Interviewer: The target is UPF0352 protein Ssed_1809, from Gammaproteobacteria: MAIQSKYSNTQVESIIAEVSAVLDKHQAPTDLRLMVLGNCVTDLLARKVPQEARAAVAEQFSKALAQSVKG

The starting antibody Fv, numbered sequentially along each chain, is: VH: QVQLVQSGAEVKKPGSSVKVSCKASGYTDTLAAISWVRQAPGQGLEYLGYIFPFSGYANYNDKFKGRVTITADKSTSTAYMELSSLRSEDTAVYYCARSDNFFIPFSLEVWGQGTMVTVSS VL: DVVMTQSPLSLPVTLGQPASISCRSSQSQKSNNIFNGVYWFQQRPGQSPRRLIYKNSNKDSGVPDRFSGSGSGTDFTLKISRVEAEDVGVYYCMQGSFSHVTFGQGTKLEIK

Here is the predicted structure of the unmutated complex.
Amino acid sequence: MAIQSKYSNTQVESIIAEVSAVLDKHQAPTDLRLMVLGNCVTDLLARKVPQEARAAVAEQFSKALAQSVKG
Amino acid sequence: QVQLVQSGAEVKKPGSSVKVSCKASGYTDTLAAISWVRQAPGQGLEYLGYIFPFSGYANYNDKFKGRVTITADKSTSTAYMELSSLRSEDTAVYYCARSDNFFIPFSLEVWGQGTMVTVSS
Amino acid sequence: DVVMTQSPLSLPVTLGQPASISCRSSQSQKSNNIFNGVYWFQQRPGQSPRRLIYKNSNKDSGVPDRFSGSGSGTDFTLKISRVEAEDVGVYYCMQGSFSHVTFGQGTKLEIK
């Protein structure tokens, strides 16, 4: 009996590729991509996270992003 | 704090063009979106569009499509608005404004002092 | 396109009394209310606009406590609890989307 991740690596990669393809279709430059993705994350938090927890979750997300881009 | 300093007043003839500059000072590494808004004498505010200075991506109010061009020079922290085919109804004070939120280019926190553009024969 | 309609357009107020300015959007903000918001700007005579309120009810730093913003859906309000002489000017509401940014007509506040 094997414990499997809720999401496969192939599923994650496929979804990332589809999101990127939408941005590519619009020929979005970097600033526009960041604005759109930032608004998508903001919308997700506002819809799925209770208001009193939003600041903490947003901070965790921001920290993870900053760490990830270091290399 | 960020300040926006605009170029001086201009008097123009119908059919010509005007280019107004907007320089950010007290800000060093990242240019947030810069928007342009105008106000005809005795009238309200009218949005023209914005630019992301990093990429040069600009978005315009459809009312001015084809006549307005917004550009930026990130090396000098300066945005520009050029309005062509000027008419007398383009006489207005032109403001630049900077967003405080990178995700929301129209969140106009900081405003320039305004540039009067007068279009007359 | 969204039309923002302000009421009243002219608002004479006695010093120390409250003032209330309404702004009505031609389209409901319900479907956009998680990102959408109404912004309020003050323009004193001869000056550039100054942002007072962002996203309905958030006051900018340095804006006096007597100012407050509220509202949702199509109806938004800026209130001044006790008008002071320095509050004279024109007040604008604004709604933004990534394709449209629309100001109301303005409300001229005067001391009578």

Designer: All structures and binding effects here come from computation rather than measurement.

Interviewer: The first swap is heavy-chain F54Y, in CDR-H2, where Phe54 rests against target Asp31. What does adding a hydroxyl do?

Designer: Computed binding stays about level, so the parent sequence, our best so far, is unchanged. The tyrosine only grazes Asp31, and its hydroxyl appears to add nothing useful.

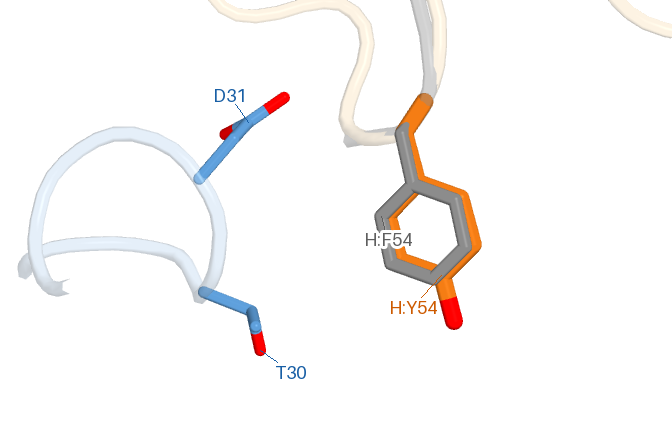
Heavy-chain F54Y, with the old side chain in gray, the new one in orange, and target Thr30 and Asp31 in blue. Throughout, dashed lines are the polar contacts of just the one model drawn; the description keeps to bonds found in a majority of the models.

Interviewer: Next door, heavy-chain Ser55 touches target Pro29 and Asp31, with side-chain and backbone hydrogen bonds to the aspartate. What about S55N?

Designer: Computed binding goes down sharply. The variant cannot be placed reliably on the target, so its contacts are unknown. Asparagine may be too large for the serine's hydrogen-bonding arrangement.

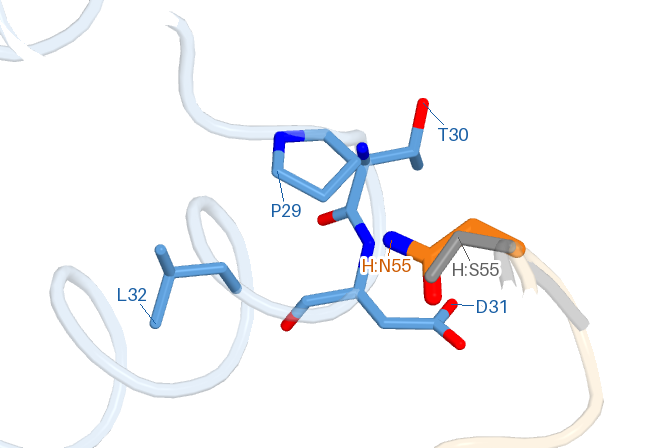
Heavy-chain S55N laid onto the earlier design's pose, beside target Pro29, Thr30, Asp31 and Leu32.

Interviewer: In the same loop, heavy-chain Phe52 lies against target Asp31 and Met35. How does F52L fare?

Designer: It sends computed binding far up and becomes the parent sequence. Leucine keeps both contacts and adds target Leu32. Elsewhere, light-chain Ile34 gains target Thr42, while heavy-chain Tyr57 loses target Pro29. A branched side chain probably fits this helical surface better than a flat ring.

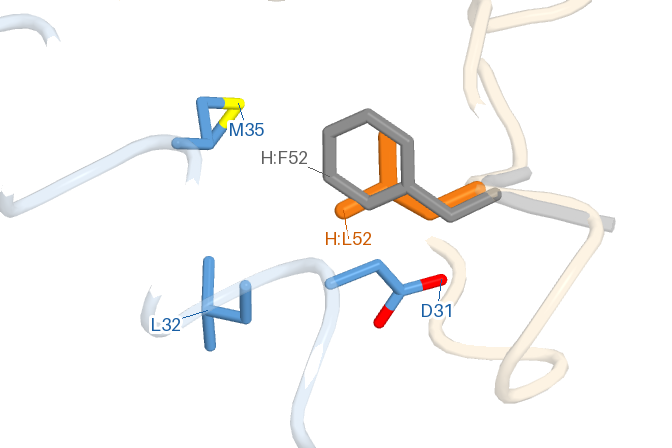
Heavy-chain F52L with target Asp31, Leu32 and Met35.

Interviewer: In CDR-H3, heavy-chain Phe102 touches target Asp31, Leu34 and Met35. What happens with F102E?

Designer: There is a steep drop in computed binding, and no dependable pose emerges. A negative charge is probably unwelcome beside an aspartate and two hydrophobic side chains.

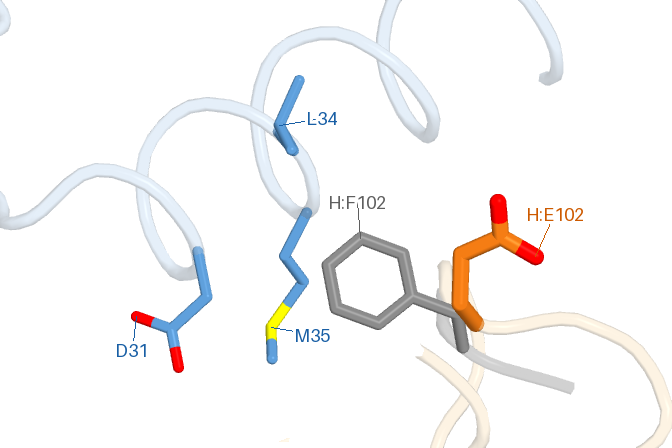
Heavy-chain F102E with target Asp31, Leu34 and Met35.

Interviewer: Light-chain Phe35, in CDR-L1, now contacts target Asn39. What does F35R do?

Designer: Computed binding goes up, and this swap joins the parent sequence. Arginine stays against Asn39, hydrogen-bonds to it and forms a salt bridge with target Asp43. This polar, acidic stretch of helix seems to suit a long, positive hydrogen-bond donor.

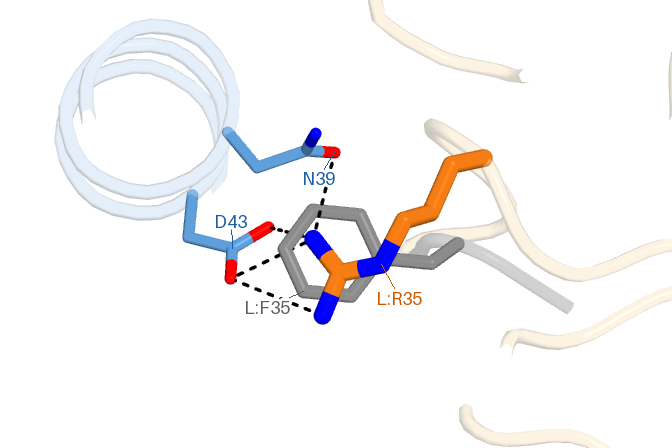
Light-chain F35R with target Asn39 and Asp43.

Interviewer: And heavy-chain F102R, putting arginine where the ring meets target Asp31, Leu34 and Met35?

Designer: That takes computed binding down. Arginine only brushes Met35 and makes no salt bridge with Asp31. Heavy-chain Phe54 also loses its contact and backbone hydrogen bond with that aspartate. The charge apparently cannot replace the ring's hydrophobic coverage.

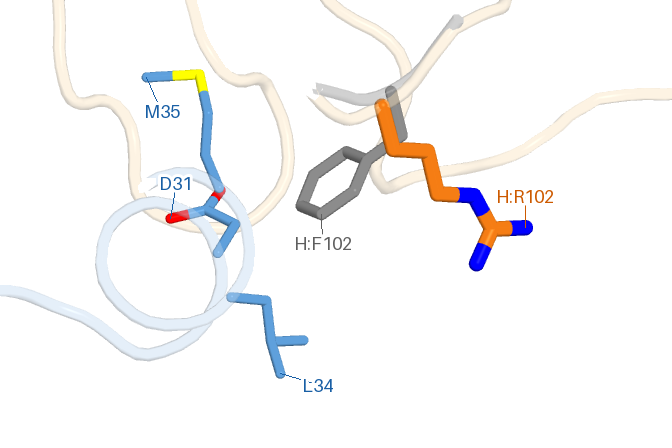
Heavy-chain F102R with target Asp31, Leu34 and Met35.

Interviewer: Heavy-chain Leu52 touches target Asp31, Leu32 and Met35. What if L52F restores the ring, now that light-chain Arg35 is present?

Designer: Computed binding falls, so leucine stays. Phenylalanine again reaches Asp31 and Met35 but misses Leu32, supporting the idea that this contact is leucine's advantage.

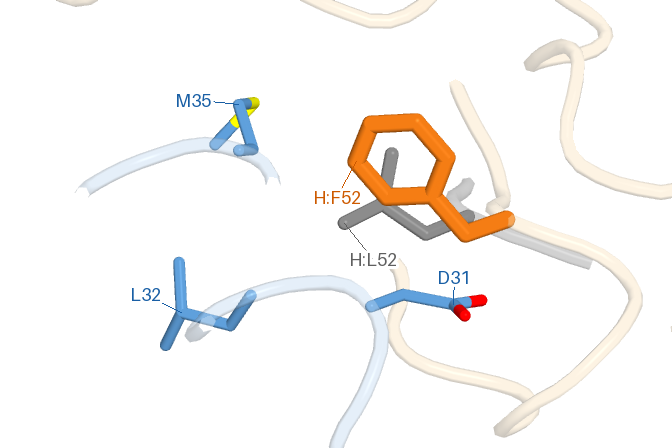
Heavy-chain L52F with target Asp31, Leu32 and Met35.

Interviewer: Heavy-chain Tyr57, in CDR-H2, also leans on target Leu32. How does Y57I compare?

Designer: The variant has lower computed binding. Isoleucine touches target Pro29 instead of Leu32, which suggests that being hydrophobic is not enough without the tyrosine's reach.

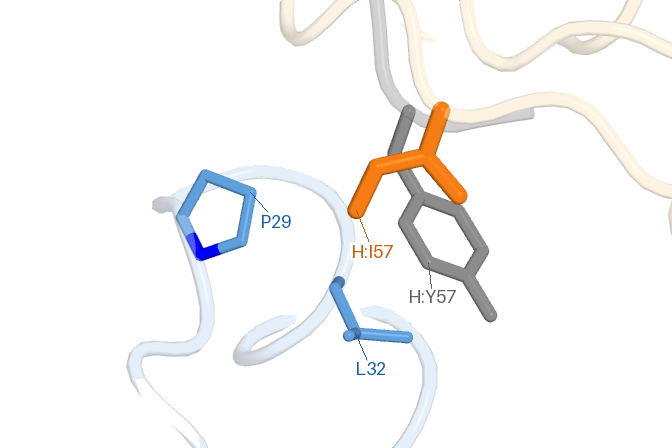
Heavy-chain Y57I with target Pro29 and Leu32.

Interviewer: Heavy-chain Phe103, in CDR-H3, covers target Gly38 and has a backbone hydrogen bond to target Asn39. What comes of F103S?

Designer: Computed binding goes a long way down. The hydrogen bond survives, but the Gly38 contact disappears, and heavy-chain Phe102 loses target Asp31. Glycine leaves an open patch on a helix, which a ring can presumably fill and serine cannot.

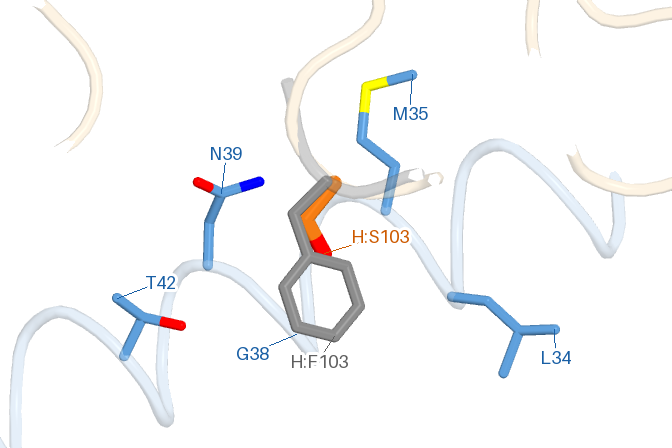
Heavy-chain F103S with target Leu34, Met35, Gly38, Asn39 and Thr42.

Interviewer: Back at heavy-chain Tyr57, against target Leu32, what is the effect of Y57V?

Designer: It lowers computed binding. Like isoleucine, valine trades Leu32 for target Pro29, probably because it is too short to span the same gap.

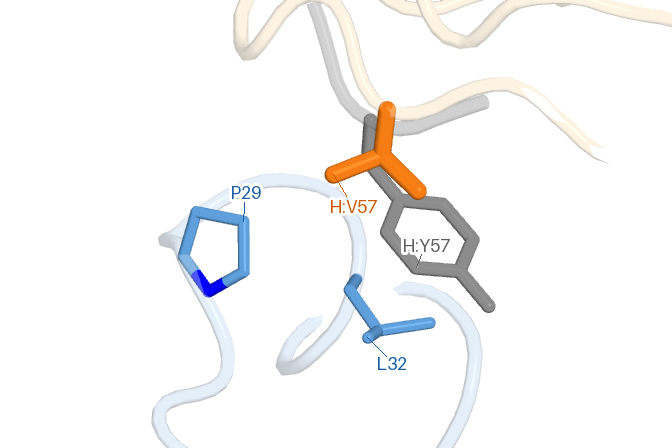
Heavy-chain Y57V with target Pro29 and Leu32.

Interviewer: Heavy-chain F102D puts aspartate in place of the ring touching target Asp31, Leu34 and Met35. What follows?

Designer: Computed binding drops heavily. The pose shifts, and the new aspartate has no lasting contact with the target. Lost hydrophobic contact and repulsion from Asp31 may both contribute.

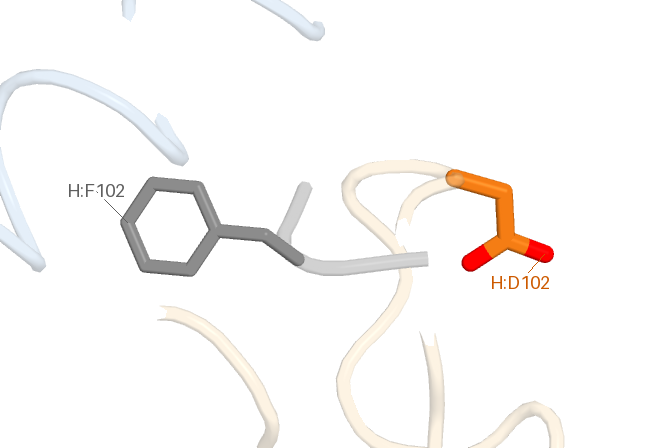
Heavy-chain F102D, with the old binder laid onto the new pose and no target residue close enough to draw.

Interviewer: Heavy-chain Pro53, in CDR-H2, only skims target Asp31. What about P53I?

Designer: Computed binding rises, making this variant the parent sequence. Isoleucine also just skims Asp31, so its own contacts do not explain the gain. Heavy-chain Leu31 now meets target Asp31 and Leu34, while light-chain Phe98 loses target Asn39. Replacing the rigid proline may let neighbouring loops settle differently.

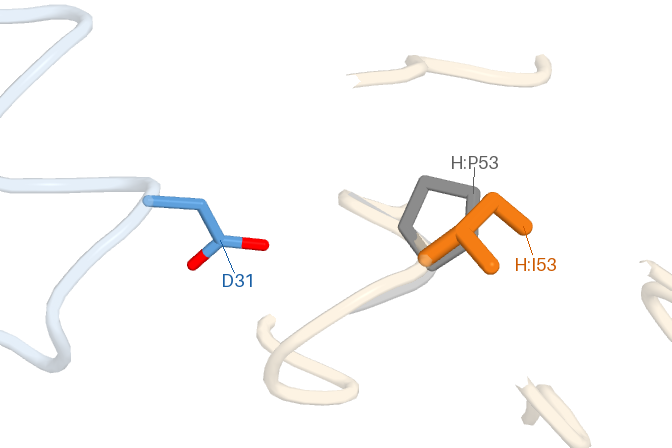
Heavy-chain P53I with target Asp31.

Interviewer: Take that heavy-chain Leu31, in CDR-H1, against target Asp31 and Leu34. How does L31H do?

Designer: With histidine, computed binding goes down. It keeps only a faint touch on Leu34, and heavy-chain Phe54 loses its contact and backbone hydrogen bond with target Asp31. A polar ring seems a poorer match for Leu34 than another leucine.

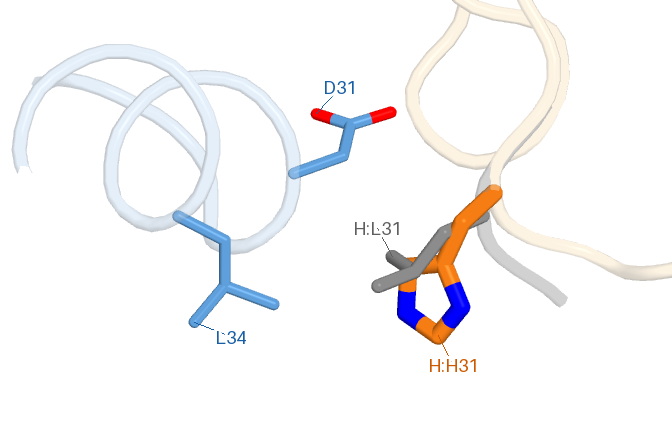
Heavy-chain L31H with target Asp31 and Leu34.

Interviewer: Heavy-chain Y57T replaces the tyrosine on target Leu32 with a small polar residue. What is the result?

Designer: A large fall in computed binding. Threonine hydrogen-bonds to target Asp31, and heavy-chain Phe54 and Ser55 gain contacts. However, heavy-chain Leu52 loses target Leu32, and heavy-chain Leu31 loses target Asp31 and Leu34. The new bond apparently cannot pay for the lost hydrophobic contacts.

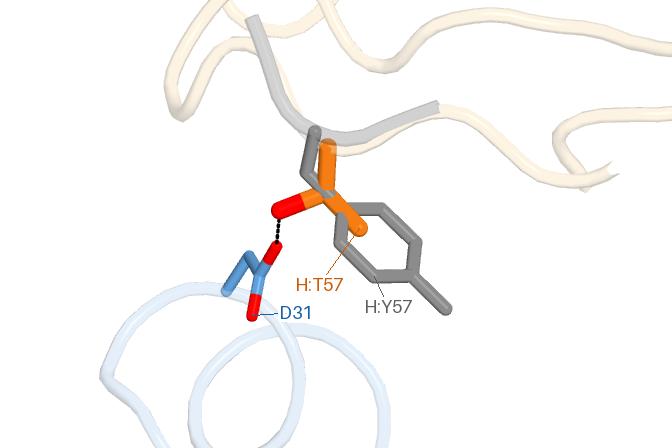
Heavy-chain Y57T near target Asp31, with the old binder laid onto the new pose.

Interviewer: Heavy-chain F102V keeps a hydrophobic residue where phenylalanine meets target Asp31, Leu34 and Met35. How does that compare?

Designer: Computed binding is far lower. Valine manages only a glancing contact with Met35, so size and shape seem to matter even when no charge is introduced.

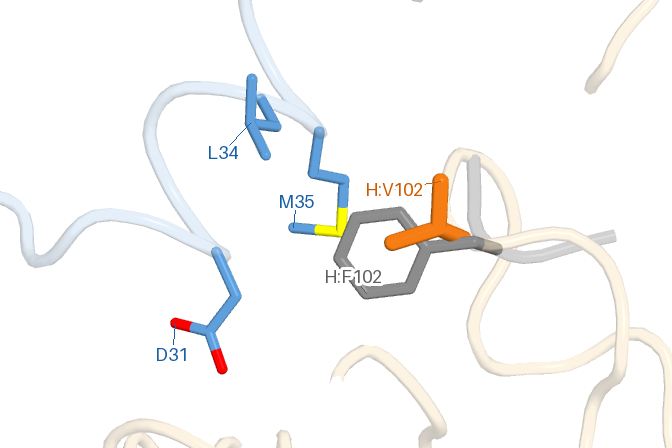
Heavy-chain F102V with target Asp31, Leu34 and Met35.

Interviewer: Light-chain Ile34, in CDR-L1, sits against target Thr42 and Ala46. What does I34D change?

Designer: Computed binding holds roughly steady, and the parent sequence keeps isoleucine. Aspartate finds no stable partner, but light-chain Asn33 picks up target Asp43 and light-chain Phe98 regains target Asn39. Either those contacts compensate or the isoleucine contributes little.

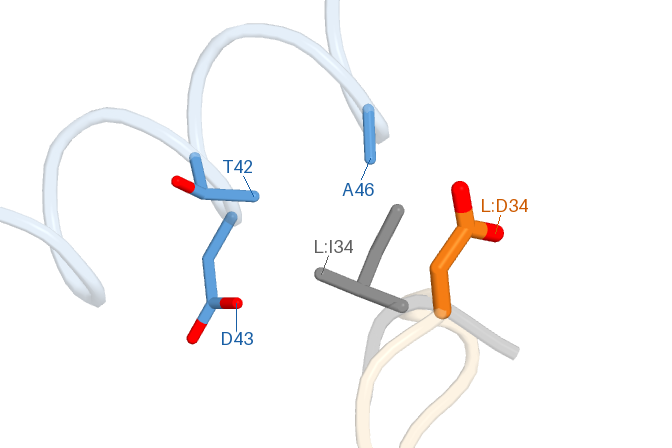
Light-chain I34D with target Thr42, Asp43 and Ala46.

Interviewer: What about heavy-chain F102A, with a methyl group replacing the side chain on target Asp31, Leu34 and Met35?

Designer: Computed binding goes down steeply. Alanine hardly reaches Met35 and misses the other two, probably leaving bare the patch that the ring covers.

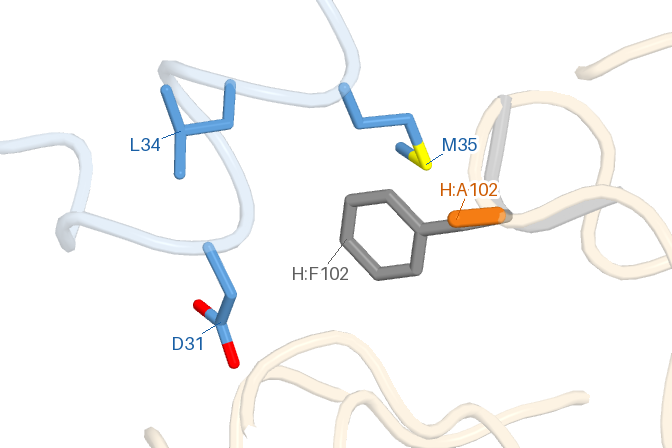
Heavy-chain F102A with target Asp31, Leu34 and Met35.

Interviewer: Light-chain Phe98, in CDR-L3, rests on target Met35. How does F98H turn out?

Designer: The swap brings computed binding down. Histidine still touches Met35, but nearby contacts rearrange: light-chain Ile34 trades target Ala46 for Asn39 and Asp43, and light-chain Arg35 no longer nestles against Asn39. Methionine may prefer the less polar ring, though the contacts do not settle the cause.

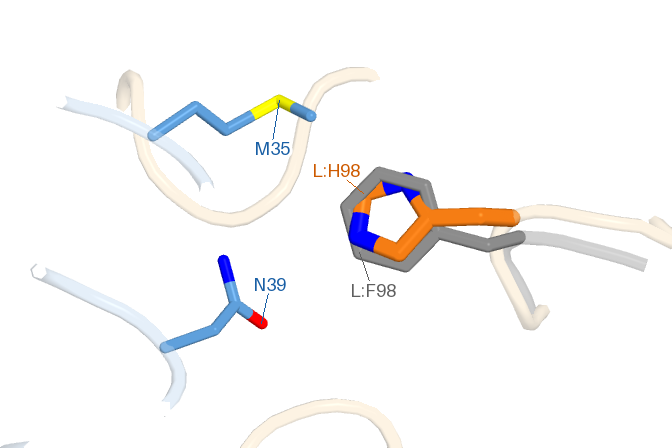
Light-chain F98H with target Met35 and Asn39.

Interviewer: Which variant comes out best overall?

Designer: The one carrying heavy-chain F52L and P53I with light-chain F35R, whose computed binding is far above that of the start. Its interface is confidently predicted, and its sequence is: VH: QVQLVQSGAEVKKPGSSVKVSCKASGYTDTLAAISWVRQAPGQGLEYLGYILIFSGYANYNDKFKGRVTITADKSTSTAYMELSSLRSEDTAVYYCARSDNFFIPFSLEVWGQGTMVTVSS VL: DVVMTQSPLSLPVTLGQPASISCRSSQSQKSNNIRNGVYWFQQRPGQSPRRLIYKNSNKDSGVPDRFSGSGSGTDFTLKISRVEAEDVGVYYCMQGSFSHVTFGQGTKLEIK

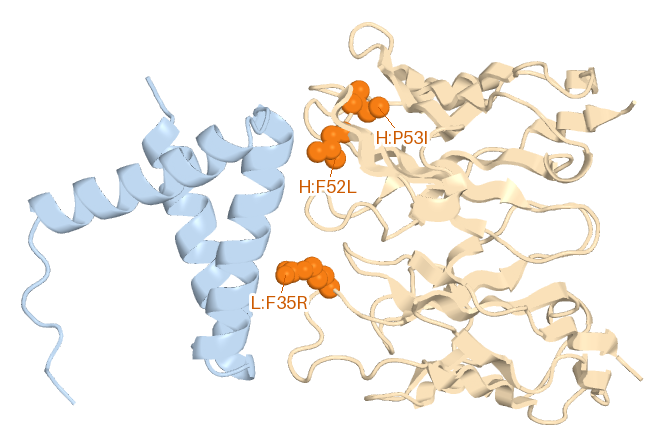
The whole final complex, with the target in pale blue, the binder in pale orange and the side chains that differ from the start as orange spheres.

Interviewer: So what does this target want from a binder?

Designer: The predictions favor well-fitted hydrophobic cover over target Leu32, Leu34, Met35 and Gly38. That means aromatic rings at heavy-chain Phe102, Phe103 and Tyr57 and light-chain Phe98, with leucines at heavy-chain positions 31 and 52. On either side, they favor specific polar partners: small heavy-chain Ser55 for target Asp31, and positive light-chain Arg35 for target Asn39 and Asp43. Isoleucine is preferred to proline at heavy-chain position 53, probably for an indirect reason.

Heavy-chain position 54 tolerates tyrosine, and light-chain position 34 tolerates aspartate. The predictions argue against charged or small residues at heavy-chain position 102, shorter side chains in place of heavy-chain Tyr57 or Phe103, asparagine for heavy-chain Ser55, and histidine for heavy-chain Leu31 or light-chain Phe98.